# Tuning a nanobody against an Actinomycetes endonuclease domain-containing protein

A tryptophan on a helix is the landmark of this site on the target, an endonuclease domain-containing protein from Actinomycetes. Around it, helices and strands form a largely hydrophobic surface. All structures and binding changes here are computed, not measured in the lab.

Target sequence: MGRVDMLVGSRLVIEVDSVAHHTDASAYSNDRRRDLELVSRGYLVVRITWHQVMYDWERVEQHILEIVGAGDHLGRVRAA

Starting nanobody: QVQLAETGGGLVQPGGARTLSCAASESNLKYILMGWYRQAPGKPRELVAEITINGITRYGDSLKGRFTISRDNAANTVNLQMNNLAPEDTALYYCNAFVFGPGLFGNYWGQGTQVTVSS

Predicted structure:
Amino acid sequence: MGRVDMLVGSRLVIEVDSVAHHTDASAYSNDRRRDLELVSRGYLVVRITWHQVMYDWERVEQHILEIVGAGDHLGRVRAA
Amino acid sequence: QVQLAETGGGLVQPGGARTLSCAASESNLKYILMGWYRQAPGKPRELVAEITINGITRYGDSLKGRFTISRDNAANTVNLQMNNLAPEDTALYYCNAFVFGPGLFGNYWGQGTQVTVSS
């Protein structure tokens, strides 16, 4: 079970990682490089764990609804 | 696997009205954001309207006042009431739903329904 990404709106990238994905130092470094590239282009990057999705979903949902309710998932981003 | 089924497209006269409807196939999921986008030939896809599970609505900048979004959370259905339609509203209209819940999350799109406003 690896990393899963989705784009909500034009700007909000939600990344969901498992513990197994983060045991590889090369994968960890590549993830951080990609996050920096996304943020530099104007994306809002939210990282959550599979544990949060499985066992802490209501808290995660509340925060995502706050982001979307404020309209922060919308806006202009720059092409790579 | 979530499927979104759009209905309500077709031909309409200028000044007319139309209601689009979209039903989500899975009833046991939380659809935290549902909405409509449209794409005319040669143009980028653009937001028409969206509505959160707790009822917050947002509309594309050029579309406010003529279009109204609503949802029925029990039926997992989102509706778009379009009034005073003009030829520039001609486009393929897509339903979009964002699901985020225990053991499942995803951003899903319908196949689209064509709305054509005759000149």
């Amino acid at each position: 079970m690896g990393r899963v990404d989705m784009l909500v709106g034009s700007r909000l990238v939600i990344e969901v990682d498992s513990v197994a994905h983060h045991t590889d130092a090369s994968a960890y470094s590549n993830d951080r490089r990609r996050d920096l590239e996304l943020v530099s282009r104007g994306y809002l990057v939210v990282r959550i764990t599979w544990h949060q999705v499985m066992y802490d979903w209501e808290r995660v949902e509340q925060h995502i609804l706050e982001i979307v309710g404020a309209g922060d998932h919308l806006g202009r981003v720059r092409a790579a | 696997q979530v499927q979104l089924a759009e209905t309500g497209g077709g031909l309409v006269q200028p000044g007319g009205a139309r209601t689009l409807s979209c039903a989500a196939s899975e009833s046991n999921l939380k659809y935290i954001l549902m909405g409509w986008y449209r794409q005319a030939p040669g143009k980028p896809r653009e937001l028409v309207a969206e509505i959160t599970i707790n009822g917050i609505t947002r509309y594309g900048d050029s579309l406010k006042g003529r279009f109204t979004i609503s949802r029925d959370n029990a039926a997992n259905t989102v509706n778009l009431q379009m009034n005073n339609l003009a030829p520039e509203d001609t486009a393929l209209y897509y339903c979009n739903a964002f699901v985020f819940g225990p053991g499942l999350f995803g951003n899903y799109w319908g196949q689209g329904t064509q709305v054509t406003v005759s000149s």

Numbering is sequential along each chain, not by an antibody scheme. The binder's CDR3 lays F98, F100 and F105 against the hydrophobic surface. Its K30 forms a salt bridge with target E61, and its E50 hydrogen-bonds to target H73. Every mutation is made in the binder, on the best design so far, called the reference.

## Trial 1: G106D

If you make G106D, predicted binding goes down. This CDR3 position only grazes target M6 before and after, so contacts don't explain it. The loop may need glycine's flexibility or dislike the charge.

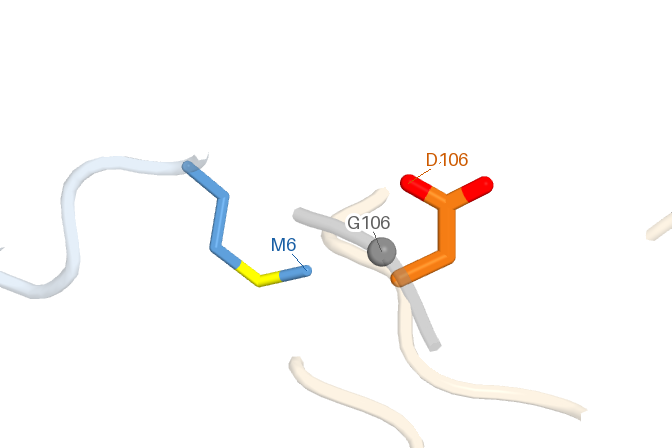
G106D beside target M6, with the old residue gray, the new one orange and the target blue. In every panel, a dashed line is a polar contact in that particular model; the discussion ignores those that don't recur across predictions.

## Trial 2: I53E, G101D, N107K

Owing to I53E, G101D and N107K, the modelled complex weakens sharply, and no reliable pose emerges. In the reference, CDR2's I53 rests on target L65, while CDR3's N107 touches target M6 and hydrogen-bonds to the L7 backbone. New charges may suit these surroundings poorly, but none can be singled out.

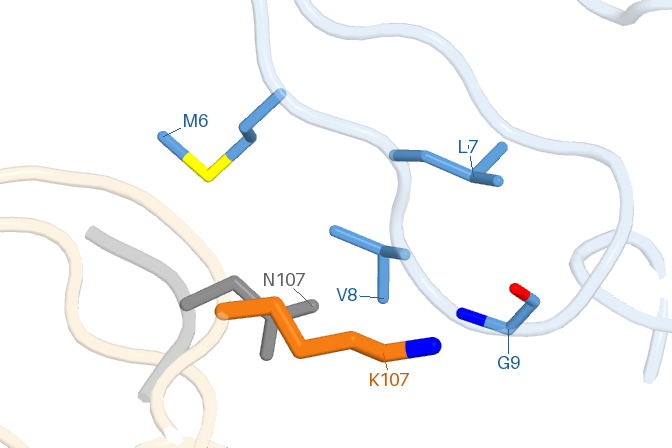
N107K laid onto the earlier design's pose, near target M6, L7 and V8.

## Trial 3: I32W, E50D, G101N

The I32W, E50D, G101N variant's predicted grip is looser than before. W32 in CDR1 keeps isoleucine's partners, target E61 and L65. However, D50 lacks the hydrogen bond to target H73, and binder R58 loses its bond to the target G69 backbone. Those losses may contribute.

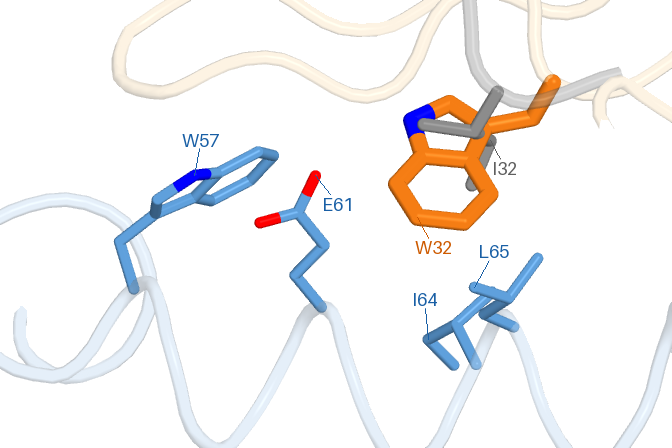
I32W with target W57, E61, I64 and L65.

## Trial 4: I32R, L33R, F105P

According to the prediction, the I32R, L33R, F105P variant binds far worse than the reference. Its placement is uncertain. The original side chains cover target L65, V68 and the patch around M6, so burying arginines or constraining CDR3 with proline could each hurt.

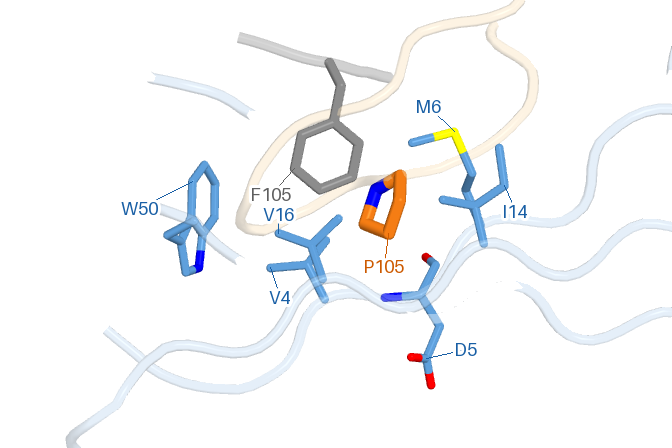
F105P laid onto the earlier design's pose, near target V4, M6, V16 and W50.

## Trial 5: E50D

E50D alone gives a better predicted binder and becomes the reference. The shorter CDR2 acid keeps the hydrogen bond to target H73 but no longer packs against it, and binder L33 eases off target V68. These contacts don't explain the gain.

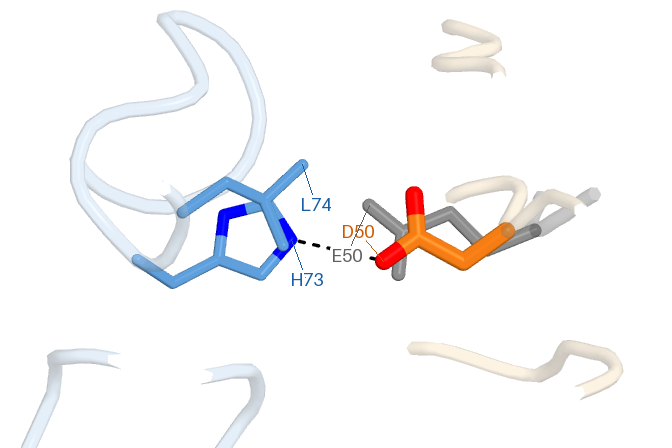
E50D with target H73 and L74.

## Trial 6: L33F, T52H, G101I

If you make L33F, T52H and G101I, predicted binding drops steeply, leaving no trustworthy pose. In the reference, T52 sits against target V68, while L33 and G101 only brush the target. Every replacement is larger, so crowding is plausible.

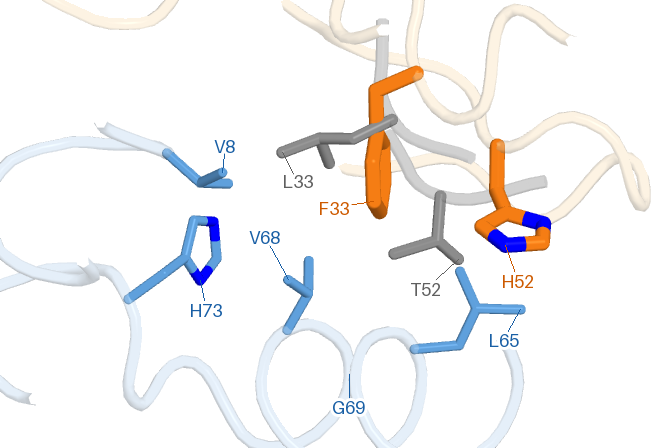
L33F and T52H with target V8, L65, V68 and H73.

## Trial 7: F98W, F100R, N107D

With F98W, F100R and N107D, the modelled complex weakens greatly and cannot be placed reliably. Binder F100 normally nestles among target I48, V53, V60 and I64. Arginine seems a poor match there, although the other mutations may share the blame.

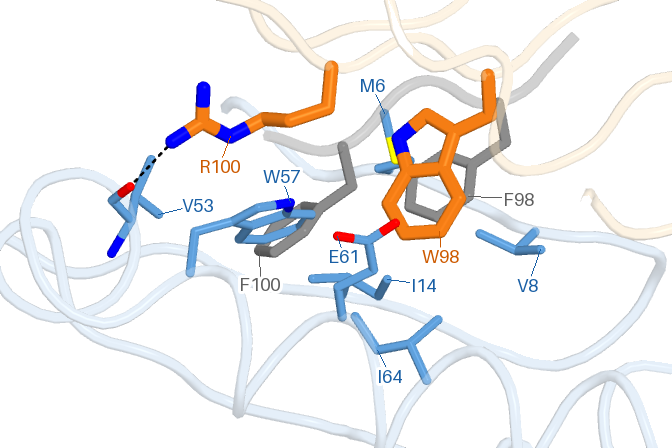
F98W and F100R with target M6, I14, V53, W57 and I64.

## Trial 8: G101T

The G101T variant's predicted grip is about the same, so the reference stands. Threonine only skims target W57, much as glycine does, and binder F105 loses target V4 at no evident cost.

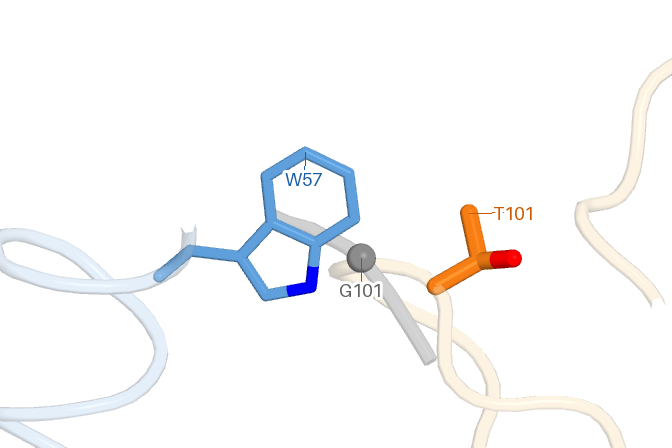
G101T beside target W57.

## Trial 9: I53E, F98S, F105G

According to the prediction, the I53E, F98S, F105G variant binds far worse, with no dependable pose. It removes the rings covering target M6, V8, I14 and V16 and puts an acid where isoleucine meets target L65. The combined loss of hydrophobic surface is a likely cause.

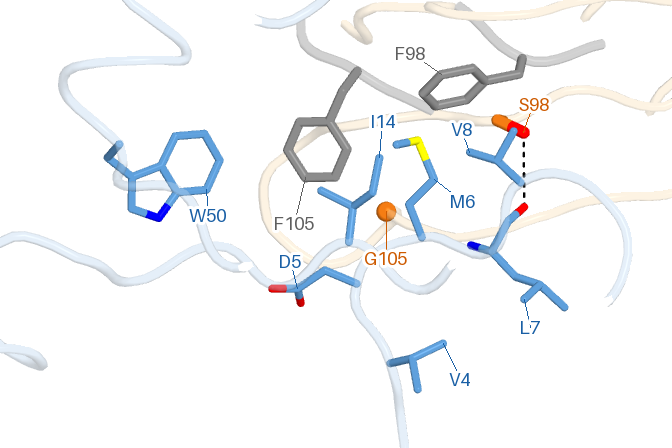
F98S and F105G with target M6, V8, I14 and W50.

## Trial 10: F98W, P102K, G103L

The F98W, P102K, G103L variant is a far worse predicted binder. W98 gains target L7 but gives up I14 and I64. K102 adds a hydrogen bond to the target M54 backbone, while binder R58 loses its bonds to the G69 and A70 backbone. A bulkier CDR3 may shift the whole binder.

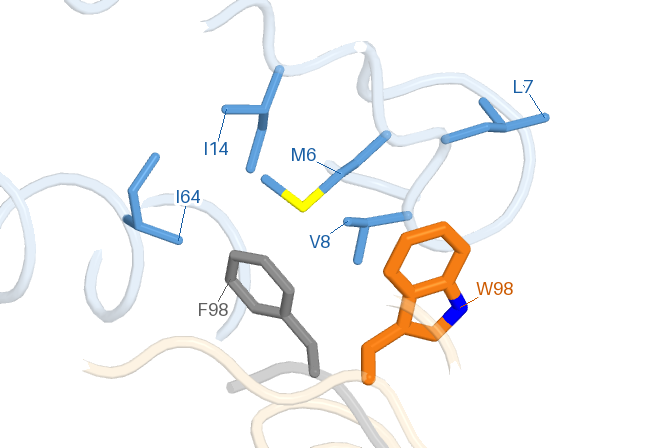
F98W with target M6, L7, V8, I14 and I64.

## Trial 11: F105M

If you make F105M, predicted binding goes up, and it joins E50D in the reference. Methionine keeps target M6 and V16 and trades V4 and W50 for V53 and W57. Binder F100 also reaches target I14. Removing the rigid ring may let CDR3 settle more comfortably.

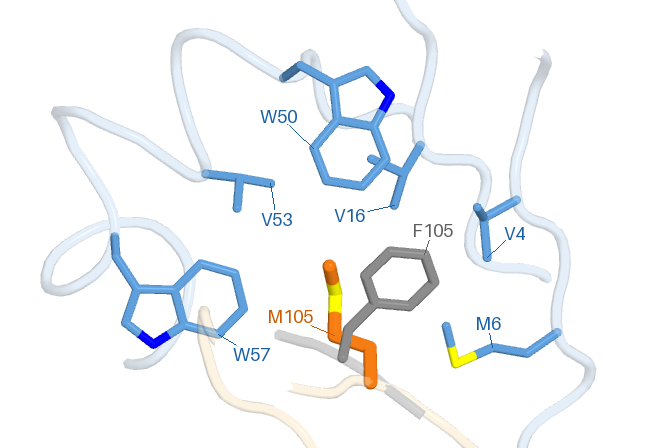
F105M with target V4, M6, V16, W50, V53 and W57.

## Trial 12: L29S, D50E, G101S

Owing to L29S, D50E and G101S, the modelled complex weakens sharply. E50 still bonds to target H73, but binder T52 loses target V68 and binder F100 loses target I14. Position 29 has no stable target contact either way. Its leucine might support CDR1's shape, but the cause isn't isolated.

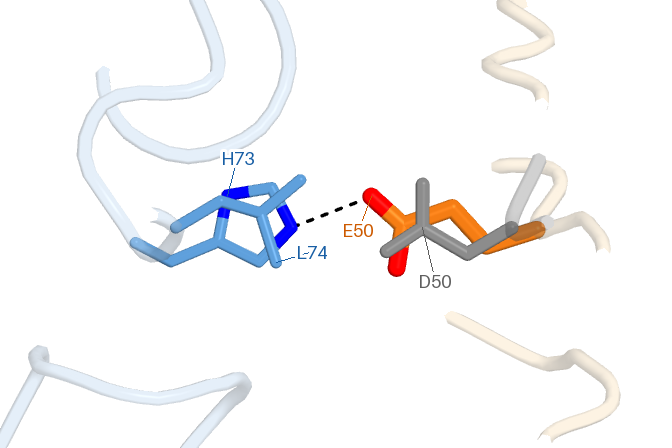
D50E with target H73 and L74.

## Trial 13: I53R

The I53R variant's predicted grip is essentially no tighter or looser, and it isn't kept. Arginine still lies on target L65 and forms a salt bridge with E61, while binder K30 loses its own. One bridge appears to replace the other.

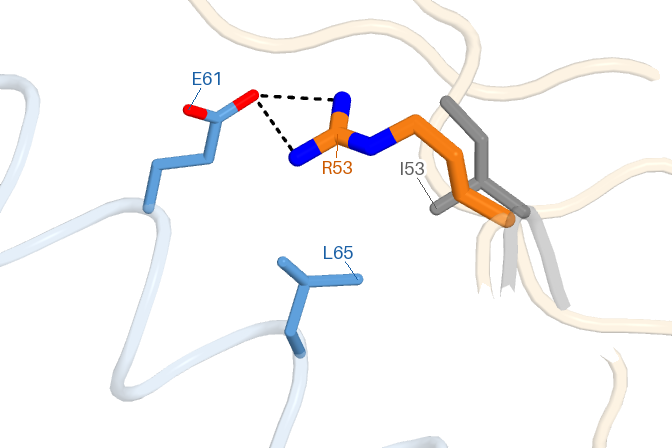
I53R with target E61 and L65.

## Trial 14: T52K

According to the prediction, T52K binds far worse than the reference, and its pose is unresolved. The compact CDR2 threonine sits against target V68, where a long, charged lysine probably doesn't fit.

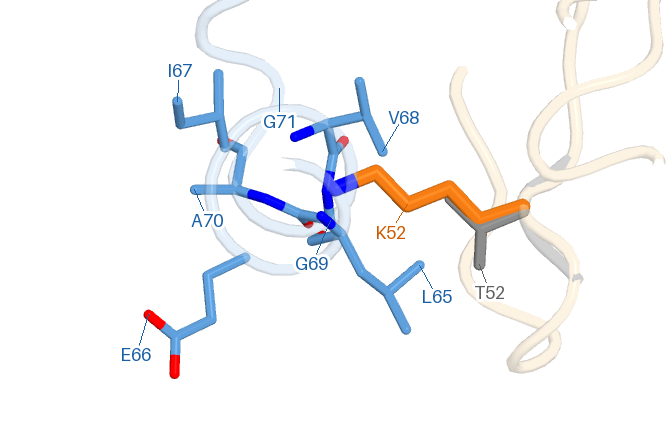
T52K laid onto the earlier design's pose, near target L65, V68 and G69.

## Trial 15: L33F

L33F makes a far worse predicted binder. Leucine touches target H73, and phenylalanine adds V8 and V68, while binder F98 loses target I64. Touching more of the target need not help: the ring may wedge the surfaces out of register.

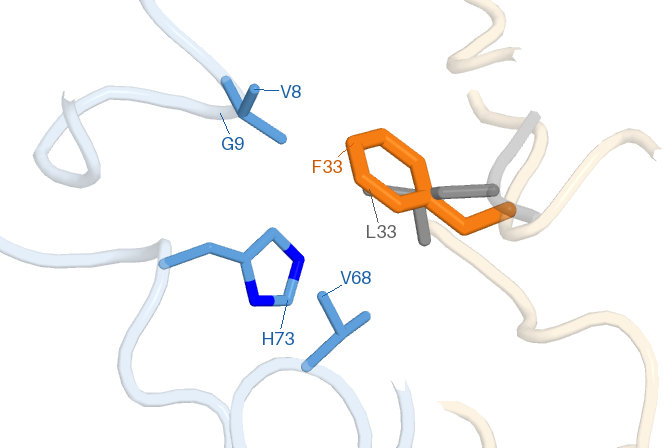
L33F with target V8, G9, V68 and H73.

## Trial 16: F98A

If you make F98A, predicted binding stays roughly put, and the reference keeps F98. Alanine retains target V8 but loses M6, I14 and I64, while binder N107 gains packing against target L7. The ring is apparently dispensable in this background.

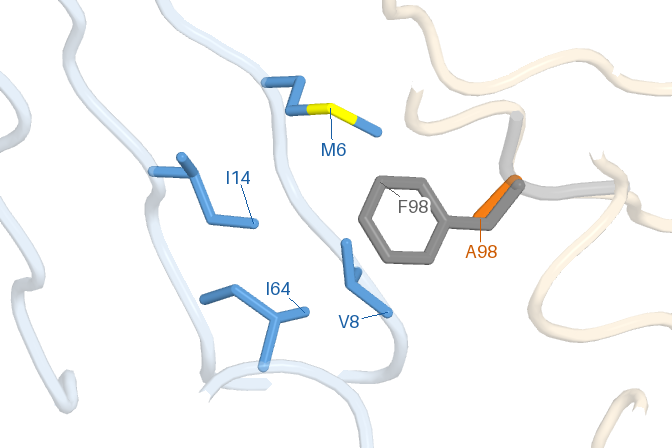
F98A with target M6, V8, I14 and I64.

## Trial 17: K30R, D50E, M105A

With K30R, D50E and M105A, the modelled complex strengthens, making this the reference. R30 keeps the salt bridge to target E61 and leans on W57, a pairing that suits arginine's flat, cationic end. E50 regains packing on target H73, while A105 keeps only target M6. The gain belongs to the set, since no mutation is isolated.

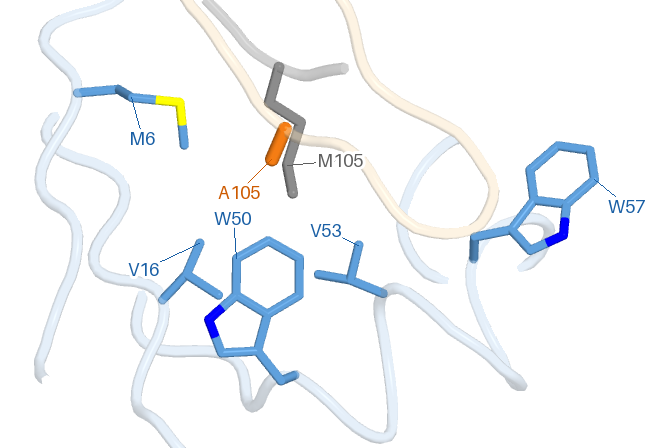
M105A with target M6, V16, W50, V53 and W57.

## What this target wants

The best design comes from trial 17 and is predicted to bind far better than the start, with a confidently modelled interface. Position 50 is back to glutamate, so the net mutations are K30R and F105A.

Final nanobody: QVQLAETGGGLVQPGGARTLSCAASESNLRYILMGWYRQAPGKPRELVAEITINGITRYGDSLKGRFTISRDNAANTVNLQMNNLAPEDTALYYCNAFVFGPGLAGNYWGQGTQVTVSS

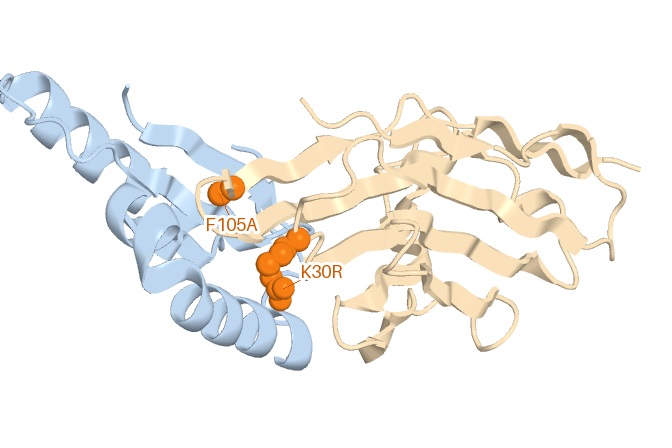
The final complex, with the target pale blue, the binder pale orange and the side chains that differ from the start as orange spheres.

The predictions favor a hydrophobic CDR3 center, with F100 among target I48, V53, W57, V60 and I64, and P102 against W57, though neither is tested alone. Not every ring is needed: position 98 tolerates alanine, and at 105 methionine beats phenylalanine, while alanine serves in the best combination.

Around that center, the favored designs offer a positive residue to target E61 and an acid at 50 to target H73, with the better acid length apparently depending on context. Binder R58 and N107 hydrogen-bond to the target backbone.

The predictions argue against phenylalanine at 33, lysine at 52 and aspartate at 106. They also disfavor combinations that bulk up CDR3 or swap hydrophobic contacts for charges.